Fitting a nanobody to a DUF3795 domain-containing protein

How can one small binder complement a surface that mixes oily side chains, charged groups and exposed backbone? Nonpolar groups are usually best buried against other nonpolar groups, whereas polar groups need a partner if they are to give up their water. The site considered here, on a DUF3795 domain-containing protein from a Candidatus Acetothermia bacterium, poses both problems across several helices, some loops and a short strand.

The target sequence is: MDARAHVQRGPGNVRGLTQDPCNLCGKKGERRCPALDRWICSTCCGKERGRTIRCLPDCPYLLEAEARWRERRSRELQEAWAAWEKKNPELPWSYIWALGEILATFLHKNFATDAEVEQALSDLDQALSPIVIISAAPSPLGKTLSAALVPLVREGKADGEKLRQAARALGEWLSSWRIPEDNRRFVRALLGTFPPQKEEPSLIIRP

The starting nanobody is: QVQLQESGGGLVQPGGSLRLSCAASGTSFRTVTMGWYRQAPGKERELVASITYFGITKYAESVEGRFTISRDNVKNTLYLQMNSLKPEDTAMYYCRDVFSDSWGQGTQVTVSS

Co-folded model of the target and the binder:
């Protein structure tokens, strides 16, 4: 008989005296993971973020834990891109920065890893190719990025070849900048560099 | 750092028009989103309009349909066309580069009879 195991649901609401053990390690459950819909401890939450747990982008535990990391990674990115620009001034730098900003917009609303961003940049390059390339179905992030940018090229608002050059250059740079210890190094850097603007209910968006 | 210089403000009658310009310069121009903000006496600074590098715009409801933000990425210049001006549009108008959080010194717009 296990009638006592049910506990409060949702993050931040830990009232009530029956919490399940951590679903991952069996120690005390400290929070309800919105992505797993299970109790977990803070250690497992931090360790498994972006690995076995595909966190919701608005998860309060994710946002709290990442605030200083996003700032730190943003500084690292800005230093790295300054050095990269100094050695490669011929690259379309305005396009590279604009890609970073657009990626950040989607990443504030869609959880992703650095590998998924790298794939999305490759997907965009393929979507802009003047010839049909059939290799694999584009990733969800790649579809989103292409849906935002391909029409701008068709409308003459963006130079398609500069955008392809930027996507390739950024993808190659990202491949070398990734580290095994943080599969969201670049993602966190973008989120810190381009923090979310507060939505204002009085703003009207026109493409 | 990015330096921003606004121009084009002045005194205008209600229903009139003004065009603000913001020249951006510096050692490196990485402005991907730029915006116009305004501050009336005794009020907080508020967003009027913003524009991304590729031309996606946002407007405050109070200016929708009357103001148009645009940019020239070759000249590194941001514009705000203000039509059908009202006394409540009276404010100091500021250009902002969102990435660097750089602000111009502002240009005064005064709408009165």
């Amino acid at each position: 008989m296990d009638a006592r195991a049910h506990v409060q649901r949702g993050p931040g609401n830990v009232r009530g005296l029956t919490q399940d053990p951590c679903n991952l390690c069996g120690k005390k459950g400290e929070r309800r993971c919105p992505a797993l819909d299970r109790w977990i401890c803070s250690t497992c939450c931090g360790k498994e973020r972006g690995r076995t747990i595909r966190c919701l982008p608005d998860c309060p535990y994710l946002l709290e834990a990442e605030a200083r990391w996003r700032e730190r990674r943003s500084r690292e990115l800005q230093e790295a891109w300054a050095a990269w620009e100094k050695k490669n001034p011929e690259l379309p730098w305005s396009y590279i920065w604009a890609l970073g900003e657009i990626l950040a917009t989607f990443l504030h609303k869609n959880f992703a890893t650095d590998a998924e961003v790298e794939q999305a940049l490759s997907d965009l390059d393929q979507a802009l190719s003047p010839i049909v390339i059939i290799s694999a179905a584009p990733s969800p992030l790649g579809k989103t990025l292409s849906a935002a940018l391909v029409p701008l090229v068709r409308e003459g608002k963006a130079d398609g070849e500069k955008l392809r050059q930027a996507a390739r250059a950024l993808g190659e740079w990202l491949s070398s900048w990734r580290i095994p210890e943080d599969n969201r190094r670049f993602v966190r850097a973008l989120l810190g560099t381009f923090p979310p603007q507060k939505e204002e209910p009085s703003l009207i968006i026109r493409p | 750092q990015v330096q921003l210089q606004e121009s084009g403000g002045g005194l205008v009658q209600p229903g009139g028009s003004l065009r603000l310009s913001c020249a951006a310069s510096g050692t490196s121009f990485r402005t991907v989103t730029m915006g116009w903000y305004r501050q009336a006496p005794g009020k907080e600074r508020e967003l009027v309009a913003s524009i991304t590098y590729f031309g996606i715009t946002k407007y405050a409801e109070s200016v929708e349909g009357r103001f148009t933000i645009s940019r020239d990425n070759v000249k590194n210049t941001l514009y705000l066309q203000m039509n059908s001006l009202k006394p409540e549009d009276t404010a100091m108008y500021y250009c902002r580069d969102v990435f660097s959080d750089s602000w111009g010194q502002g240009t005064q717009v005064t709408v009165s009879s």

Residues are numbered sequentially along each chain, without an antibody numbering scheme. Nothing here is measured in a laboratory: the structures are predictions, and each effect is judged from the computed interface.

In the starting model, the binder's CDR1, CDR2 and CDR3 loops all meet the target's helices, while the end of CDR2 and nearby framework run along the strand. Each trial makes one or two replacements in the best design so far, which is initially the starting nanobody, and is compared with it.

What happens when F54Q in CDR2 is combined with F99S in CDR3? The result is a large predicted loss. The binder's Phe54 ordinarily sits in a hydrophobic pocket formed by the target's Tyr95, Ala98, Ile102, Leu149, Leu152 and Ala158, while its Phe99 rests against the target's Gln78, Trp97, Thr193 and Phe194. With both rings exchanged for polar groups, the binder cannot be placed reliably. Lost nonpolar burial is a likely cause, but the two effects cannot be separated.

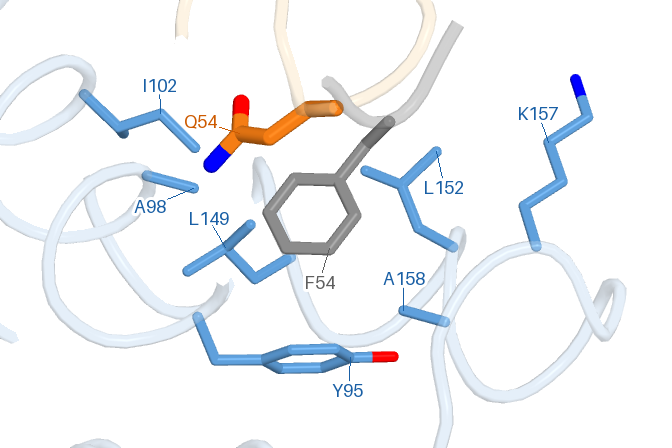
F54Q laid onto the earlier pose near the target's Tyr95, Ile102 and Leu152, with the old side chain gray, the new one orange and target residues blue. Throughout, dashed lines are the polar contacts of just the one model drawn; only those that persist from model to model count as bonds in the text.

How does F54V fare alongside V98S in CDR3? Predicted affinity is much lower, and the binding position becomes uncertain. Valine is nonpolar, but probably too short to fill the pocket as Phe54 does. The binder's Val98 only grazes the target's Gln197 beforehand, although its replacement may contribute too.

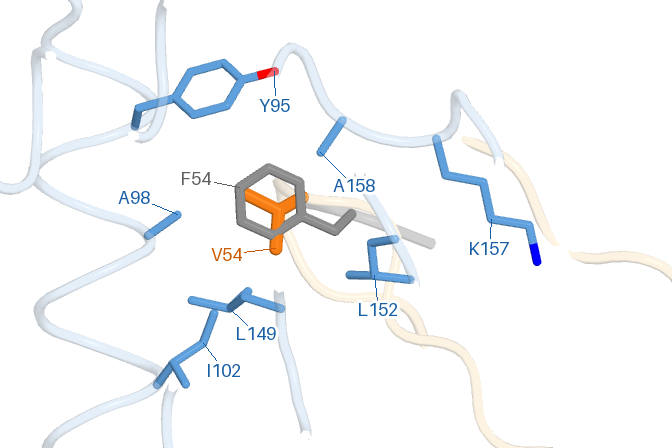
F54V beside the target's Tyr95, Ala98, Ile102, Leu149 and Leu152.

What follows from pairing F29V in CDR1 with F54Y? The predicted effect is strongly negative, with no dependable arrangement of the complex. The binder's Phe29 has only a glancing contact with the target's Ser94 to lose. Tyrosine at position 54 keeps a ring but adds a hydroxyl that may be hard to accommodate, though this pair cannot establish that.

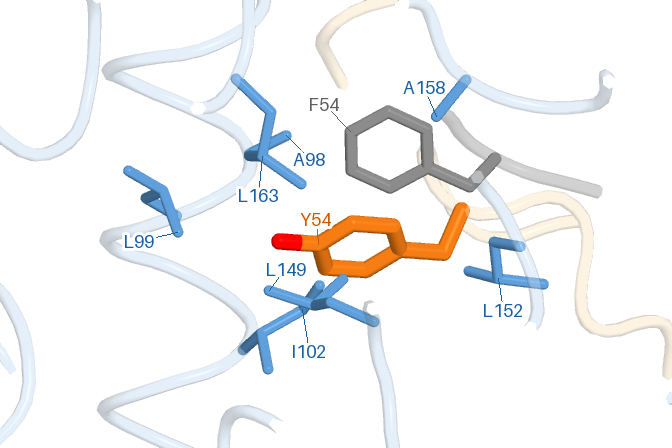
F54Y laid onto the earlier pose, near the target's Ala98, Leu99, Ile102 and Leu163.

What do the neighbouring replacements Y53L and F54E do? They bring a large predicted loss and leave the binder's placement unresolved. Its Tyr53 normally lies against the target's Ser94, Tyr95 and Ala98. Leucine offers a smaller surface there, while glutamate would bring a charge into the oily pocket next door, and either could be costly.

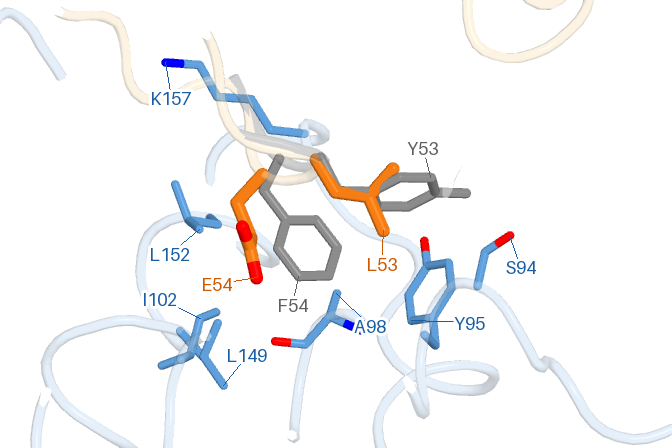
F54E and Y53L laid onto the earlier pose, with the target's Ser94, Tyr95, Ala98 and Leu152.

What is the effect of Y59M, at the end of CDR2? Predicted affinity is essentially unchanged, and the replacement is not kept. The binder's Tyr59 lies against the target's Arg206 and hydrogen-bonds to it. Methionine gives up both interactions, and the binder's Phe54 also loses touch with the target's Ile102. However, the backbone hydrogen bond from position 59 to the target's Ile204 survives, suggesting that the main chain matters more here than the side chain.

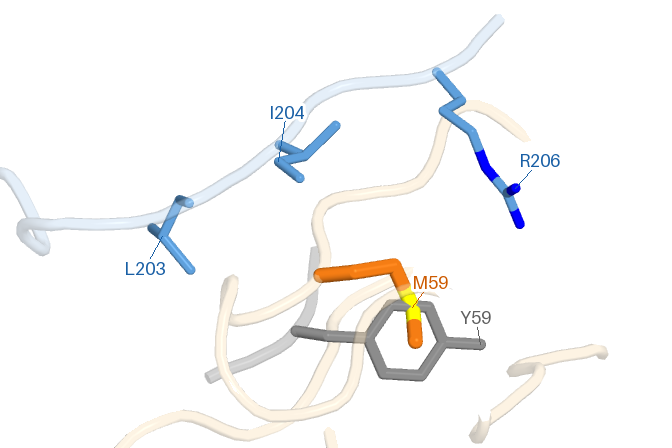
Y59M next to the target's Leu203, Ile204 and Arg206.

What does F54Y do on its own? It gives a large predicted loss. The pocket contacts of Phe54 give way to a complex that cannot be modelled with confidence, so one added hydroxyl is enough to do the damage. The pocket probably lacks either the room or a hydrogen-bond partner for it.

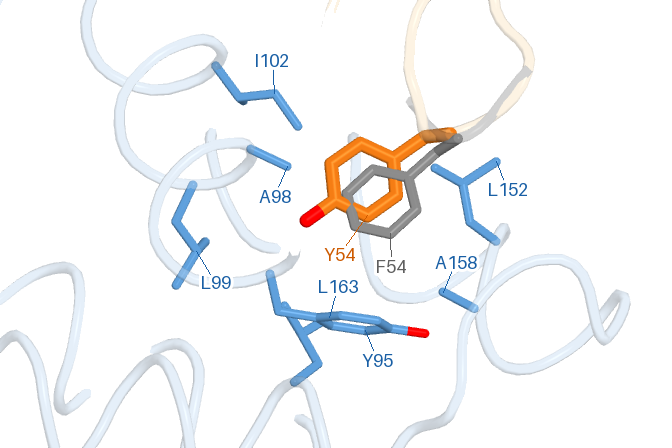
F54Y laid onto the earlier pose, among the target's Tyr95, Leu99, Ile102, Leu152 and Leu163.

How does Y53W perform together with F54E? Predicted affinity is far lower, and no reliable binding position emerges. Tryptophan supplies a larger ring where the binder's Tyr53 meets the target's Ser94, Tyr95 and Ala98, but it evidently does not rescue a design with glutamate at position 54. Its own effect remains unknown.

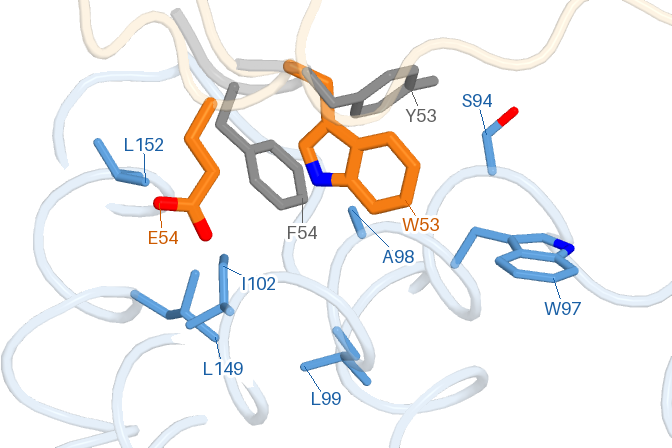
F54E and Y53W laid onto the earlier pose, near the target's Ser94, Trp97, Ala98 and Ile102.

What comes of Y53D alone? The predicted effect is strongly negative. Even with Phe54 present, the binder has no well-defined position once Tyr53 is gone. A short, charged aspartate is presumably a poor substitute for a broad ring covering the target's helix at Ser94, Tyr95 and Ala98.

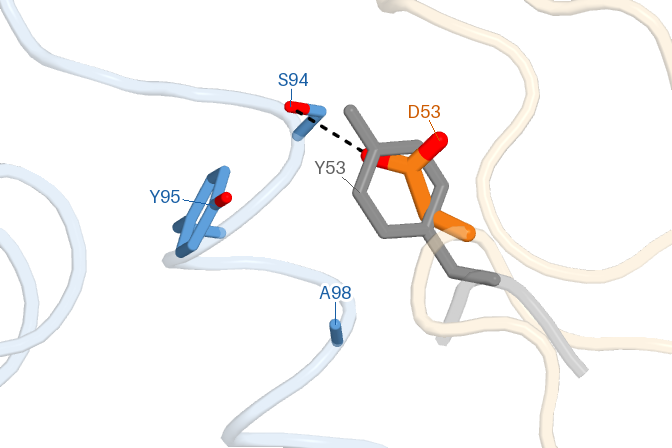
Y53D beside the target's Ser94, Tyr95 and Ala98.

What happens with T57W in CDR2 and F99P in CDR3? There is a large predicted loss, and the complex is again poorly defined. The binder's Thr57 normally hydrogen-bonds to the backbone of the target's Arg206 through both its main chain and its hydroxyl. Tryptophan trades that hydroxyl for bulk, while proline removes the Phe99 ring from the target's Trp97 and Phe194 and constrains the loop. Either could be responsible.

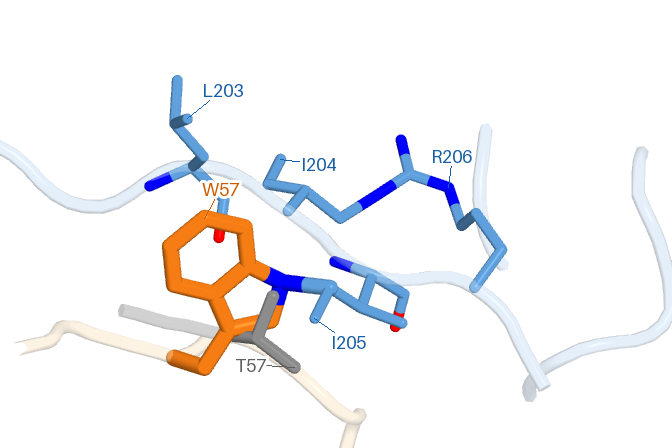
T57W along the target's strand from Leu203 to Arg206.

How does CDR2 respond to G55D with T57D? Predicted affinity is lower, and the new contacts cannot be read reliably. The binder's Gly55 originally just brushes the target's Pro207. Aspartate there may restrict the loop's turn, and at position 57 it cannot ordinarily donate a side-chain hydrogen bond as threonine does. The positive charge of the target's nearby Arg206 apparently does not compensate.

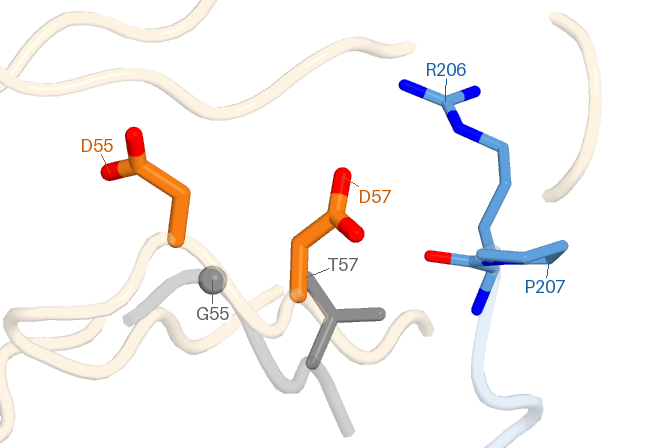
T57D and G55D near the target's Arg206 and Pro207.

What is the outcome of F54L with K58N, both in CDR2? The predicted effect is negative. The binder's Leu54 still meets the target's Tyr95 and Ala98, but no longer reaches Ile102, Leu149, Leu152 or Ala158. Its Asn58 loses the contact that lysine makes with the target's Ile205. The binder's Leu47 also parts from the target's Leu203, and its Tyr59 loses hydrogen bonds to the target's Ile204 and Arg206. Both pocket and strand are less engaged, though neither replacement can be singled out.

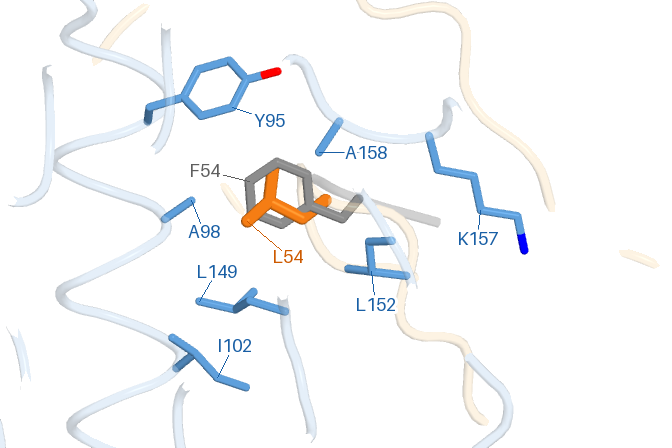
F54L with the target's Tyr95, Ala98, Ile102, Leu149 and Leu152.

What do V32I in CDR1 and Y53Q achieve together? They produce a large predicted loss, with no trustworthy placement. The binder's Val32 normally nestles against the target's Trp97, Ala98 and Glu101, where isoleucine might be crowded. Glutamine removes the ring at position 53, as aspartate does, and that alone could account for the result.

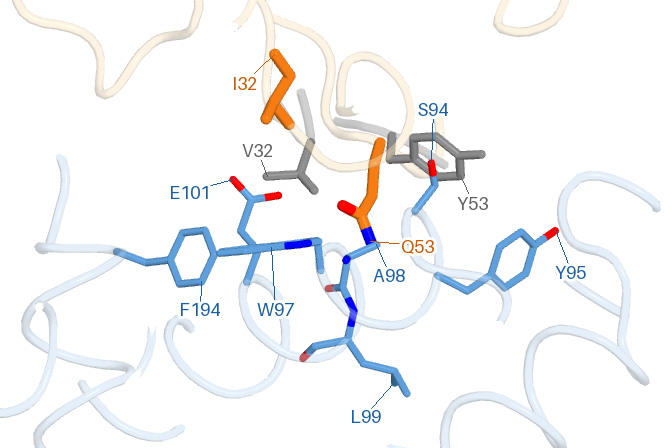
Y53Q and V32I laid onto the earlier pose, near the target's Tyr95, Trp97, Ala98 and Glu101.

What does S28N do in CDR1? The predicted effect is neutral, and the replacement is not carried forward. Neither serine nor asparagine at this position makes a consistent contact with the target, so exchanging one small polar group for another probably leaves the interface much as it is.

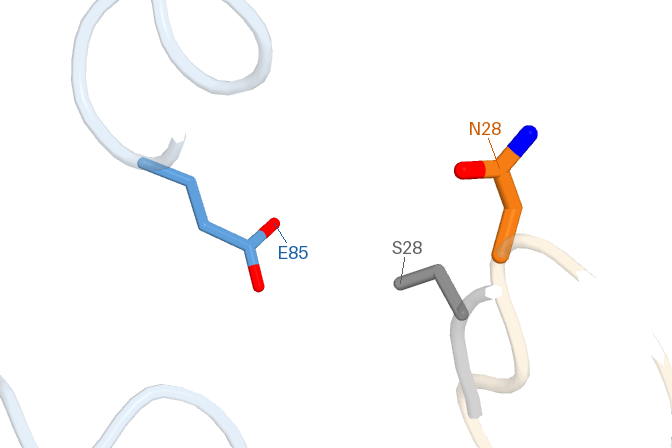
S28N with the target's Glu85.

How does V32A fare? It gives a predicted loss, and the binder's position becomes doubtful. Alanine lacks the two methyl branches with which valine meets the target's Trp97, Ala98 and Glu101. In this design, the remaining contacts seem unable to make up for the smaller side chain.

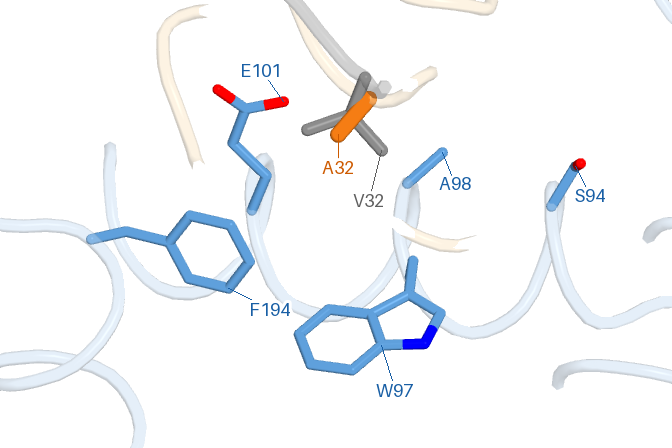
V32A near the target's Trp97, Ala98 and Glu101.

What is the effect of F99Y in CDR3? It gives a large predicted gain, and this variant becomes the best design so far. The binder's ring stays against the target's Phe194 but leaves Gln78, Trp97 and Thr193 for Glu101, Pro195 and Gln197. Elsewhere, the hydroxyl of the binder's Thr57 loses its hydrogen bond to the target's Arg206 backbone. Tyrosine may suit these partly polar surroundings better than phenylalanine, although no hydrogen bond from its hydroxyl is seen. The same chemical change thus has opposite predicted effects at positions 54 and 99.

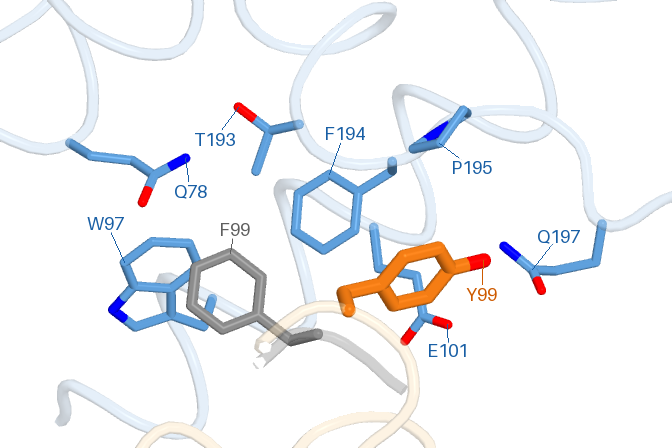
F99Y among the target's Trp97, Glu101, Phe194, Pro195 and Gln197.

With Tyr99 carried forward, what does K58I do? Predicted affinity is much lower. In this background the binder's Lys58 only skims the target's Ile204, whereas isoleucine lies against Leu203 and Ile205. The binder's Thr57 also regains its hydrogen bond to the target's Arg206 backbone, and its Glu64 forms a salt bridge with that arginine. These added contacts do not explain the loss, and they show that a busier interface need not be predicted to bind better.

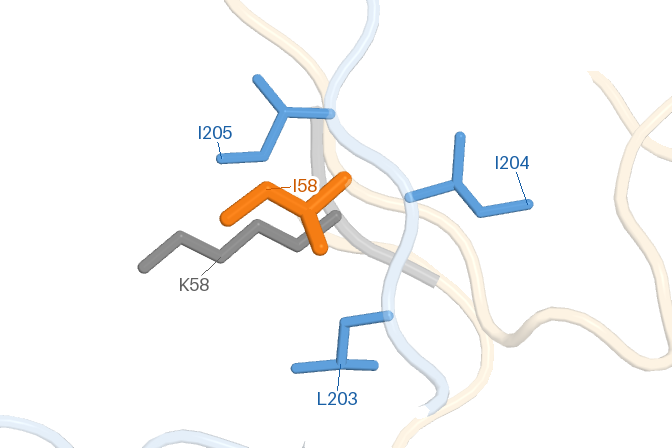
K58I beside the target's Leu203, Ile204 and Ile205.

What happens when S28T and F29S are made in CDR1 of the Tyr99 design? The predicted effect is positive, and both replacements join the best design so far. Neither original residue holds a steady contact with the target in this background. Now the binder's Thr28 lightly meets the target's Ser94, while its Ser29 rests against the target's Trp93 and makes a hydrogen bond to Ser94 through its backbone. Removing the bulky ring may let the loop settle onto the helix, but the credit belongs to the pair.

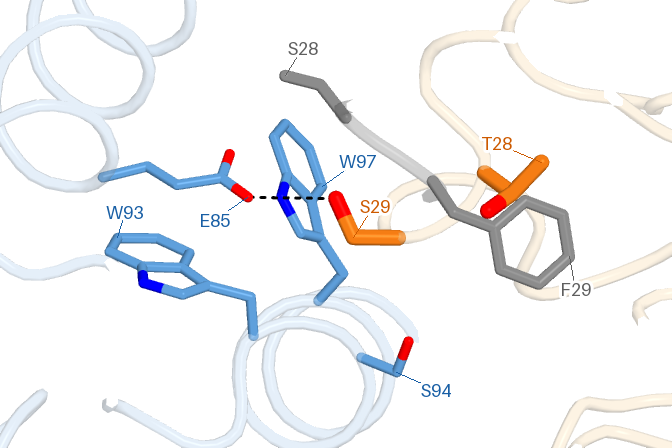
F29S and S28T near the target's Trp93, Ser94 and Trp97.

What does V32A do in the design carrying Thr28, Ser29 and Tyr99? Predicted affinity stays about level, and valine is retained. The binder's Ala32 keeps contact with the target's Glu101 but loses Trp97 and Ala98, and its Ser29 leaves the target's Trp93. Meanwhile, the binder's Arg30 and Thr33 gain backbone hydrogen bonds to the target's Trp97 and Glu101 respectively, and its Ile56 reaches the target's Leu152. These may offset what is lost. A replacement that brings a predicted loss in the starting design is tolerated here, so its cost depends on the rest of the binder.

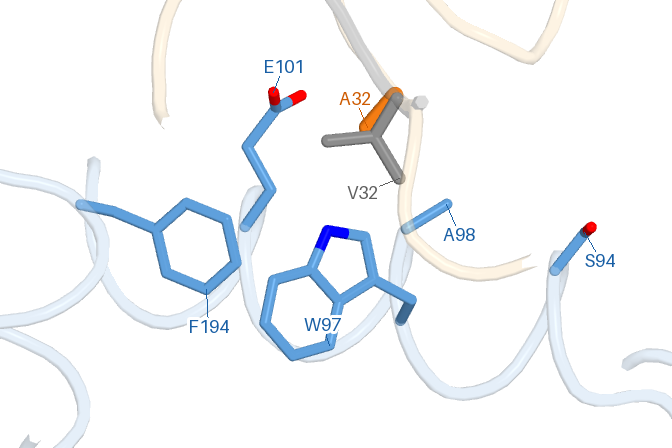
V32A with the target's Ser94, Trp97, Ala98 and Glu101.

The best design overall carries S28T, F29S and F99Y. It shows a large predicted gain over the start, and its interface is modelled with confidence.

Its sequence is: QVQLQESGGGLVQPGGSLRLSCAASGTTSRTVTMGWYRQAPGKERELVASITYFGITKYAESVEGRFTISRDNVKNTLYLQMNSLKPEDTAMYYCRDVYSDSWGQGTQVTVSS

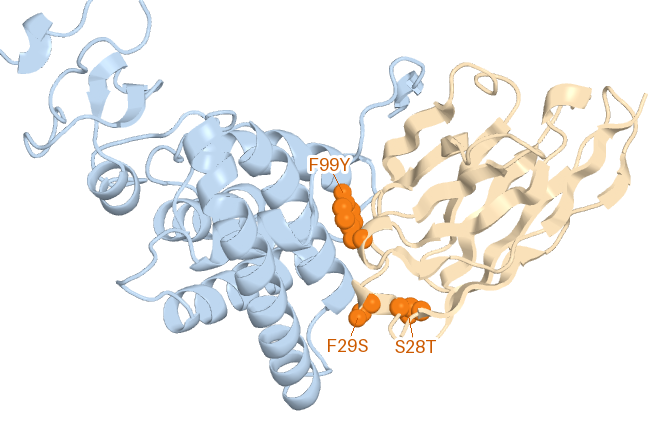
The whole final complex, with the target pale blue, the binder pale orange and the side chains that differ from the start as orange spheres.

What, then, does this target want from a binder? The predictions favor phenylalanine at binder position 54, filling the pocket around the target's Ile102, Leu149 and Leu152, with Tyr53 covering the adjacent helix. At binder position 99 they favor tyrosine, whose ring meets the target's Phe194 in more polar surroundings. In CDR1 they favor the small Thr28 and Ser29 as a pair near the target's Trp93 and Ser94, along with a compact nonpolar residue at position 32, where valine is the safer choice.

Along the target's strand, the favored design keeps backbone hydrogen bonds from the binder's Thr57, Tyr59 and Glu61 to the target's Arg206, Ile204 and Ser202 respectively. Position 59 tolerates methionine, while position 58 is best left as lysine. The predictions argue against isoleucine at 58, aspartate at 53 and even one extra hydroxyl at 54. Smaller, polar or charged residues at 54, and aspartates at 55 and 57, are also best avoided, although that evidence comes only from paired replacements.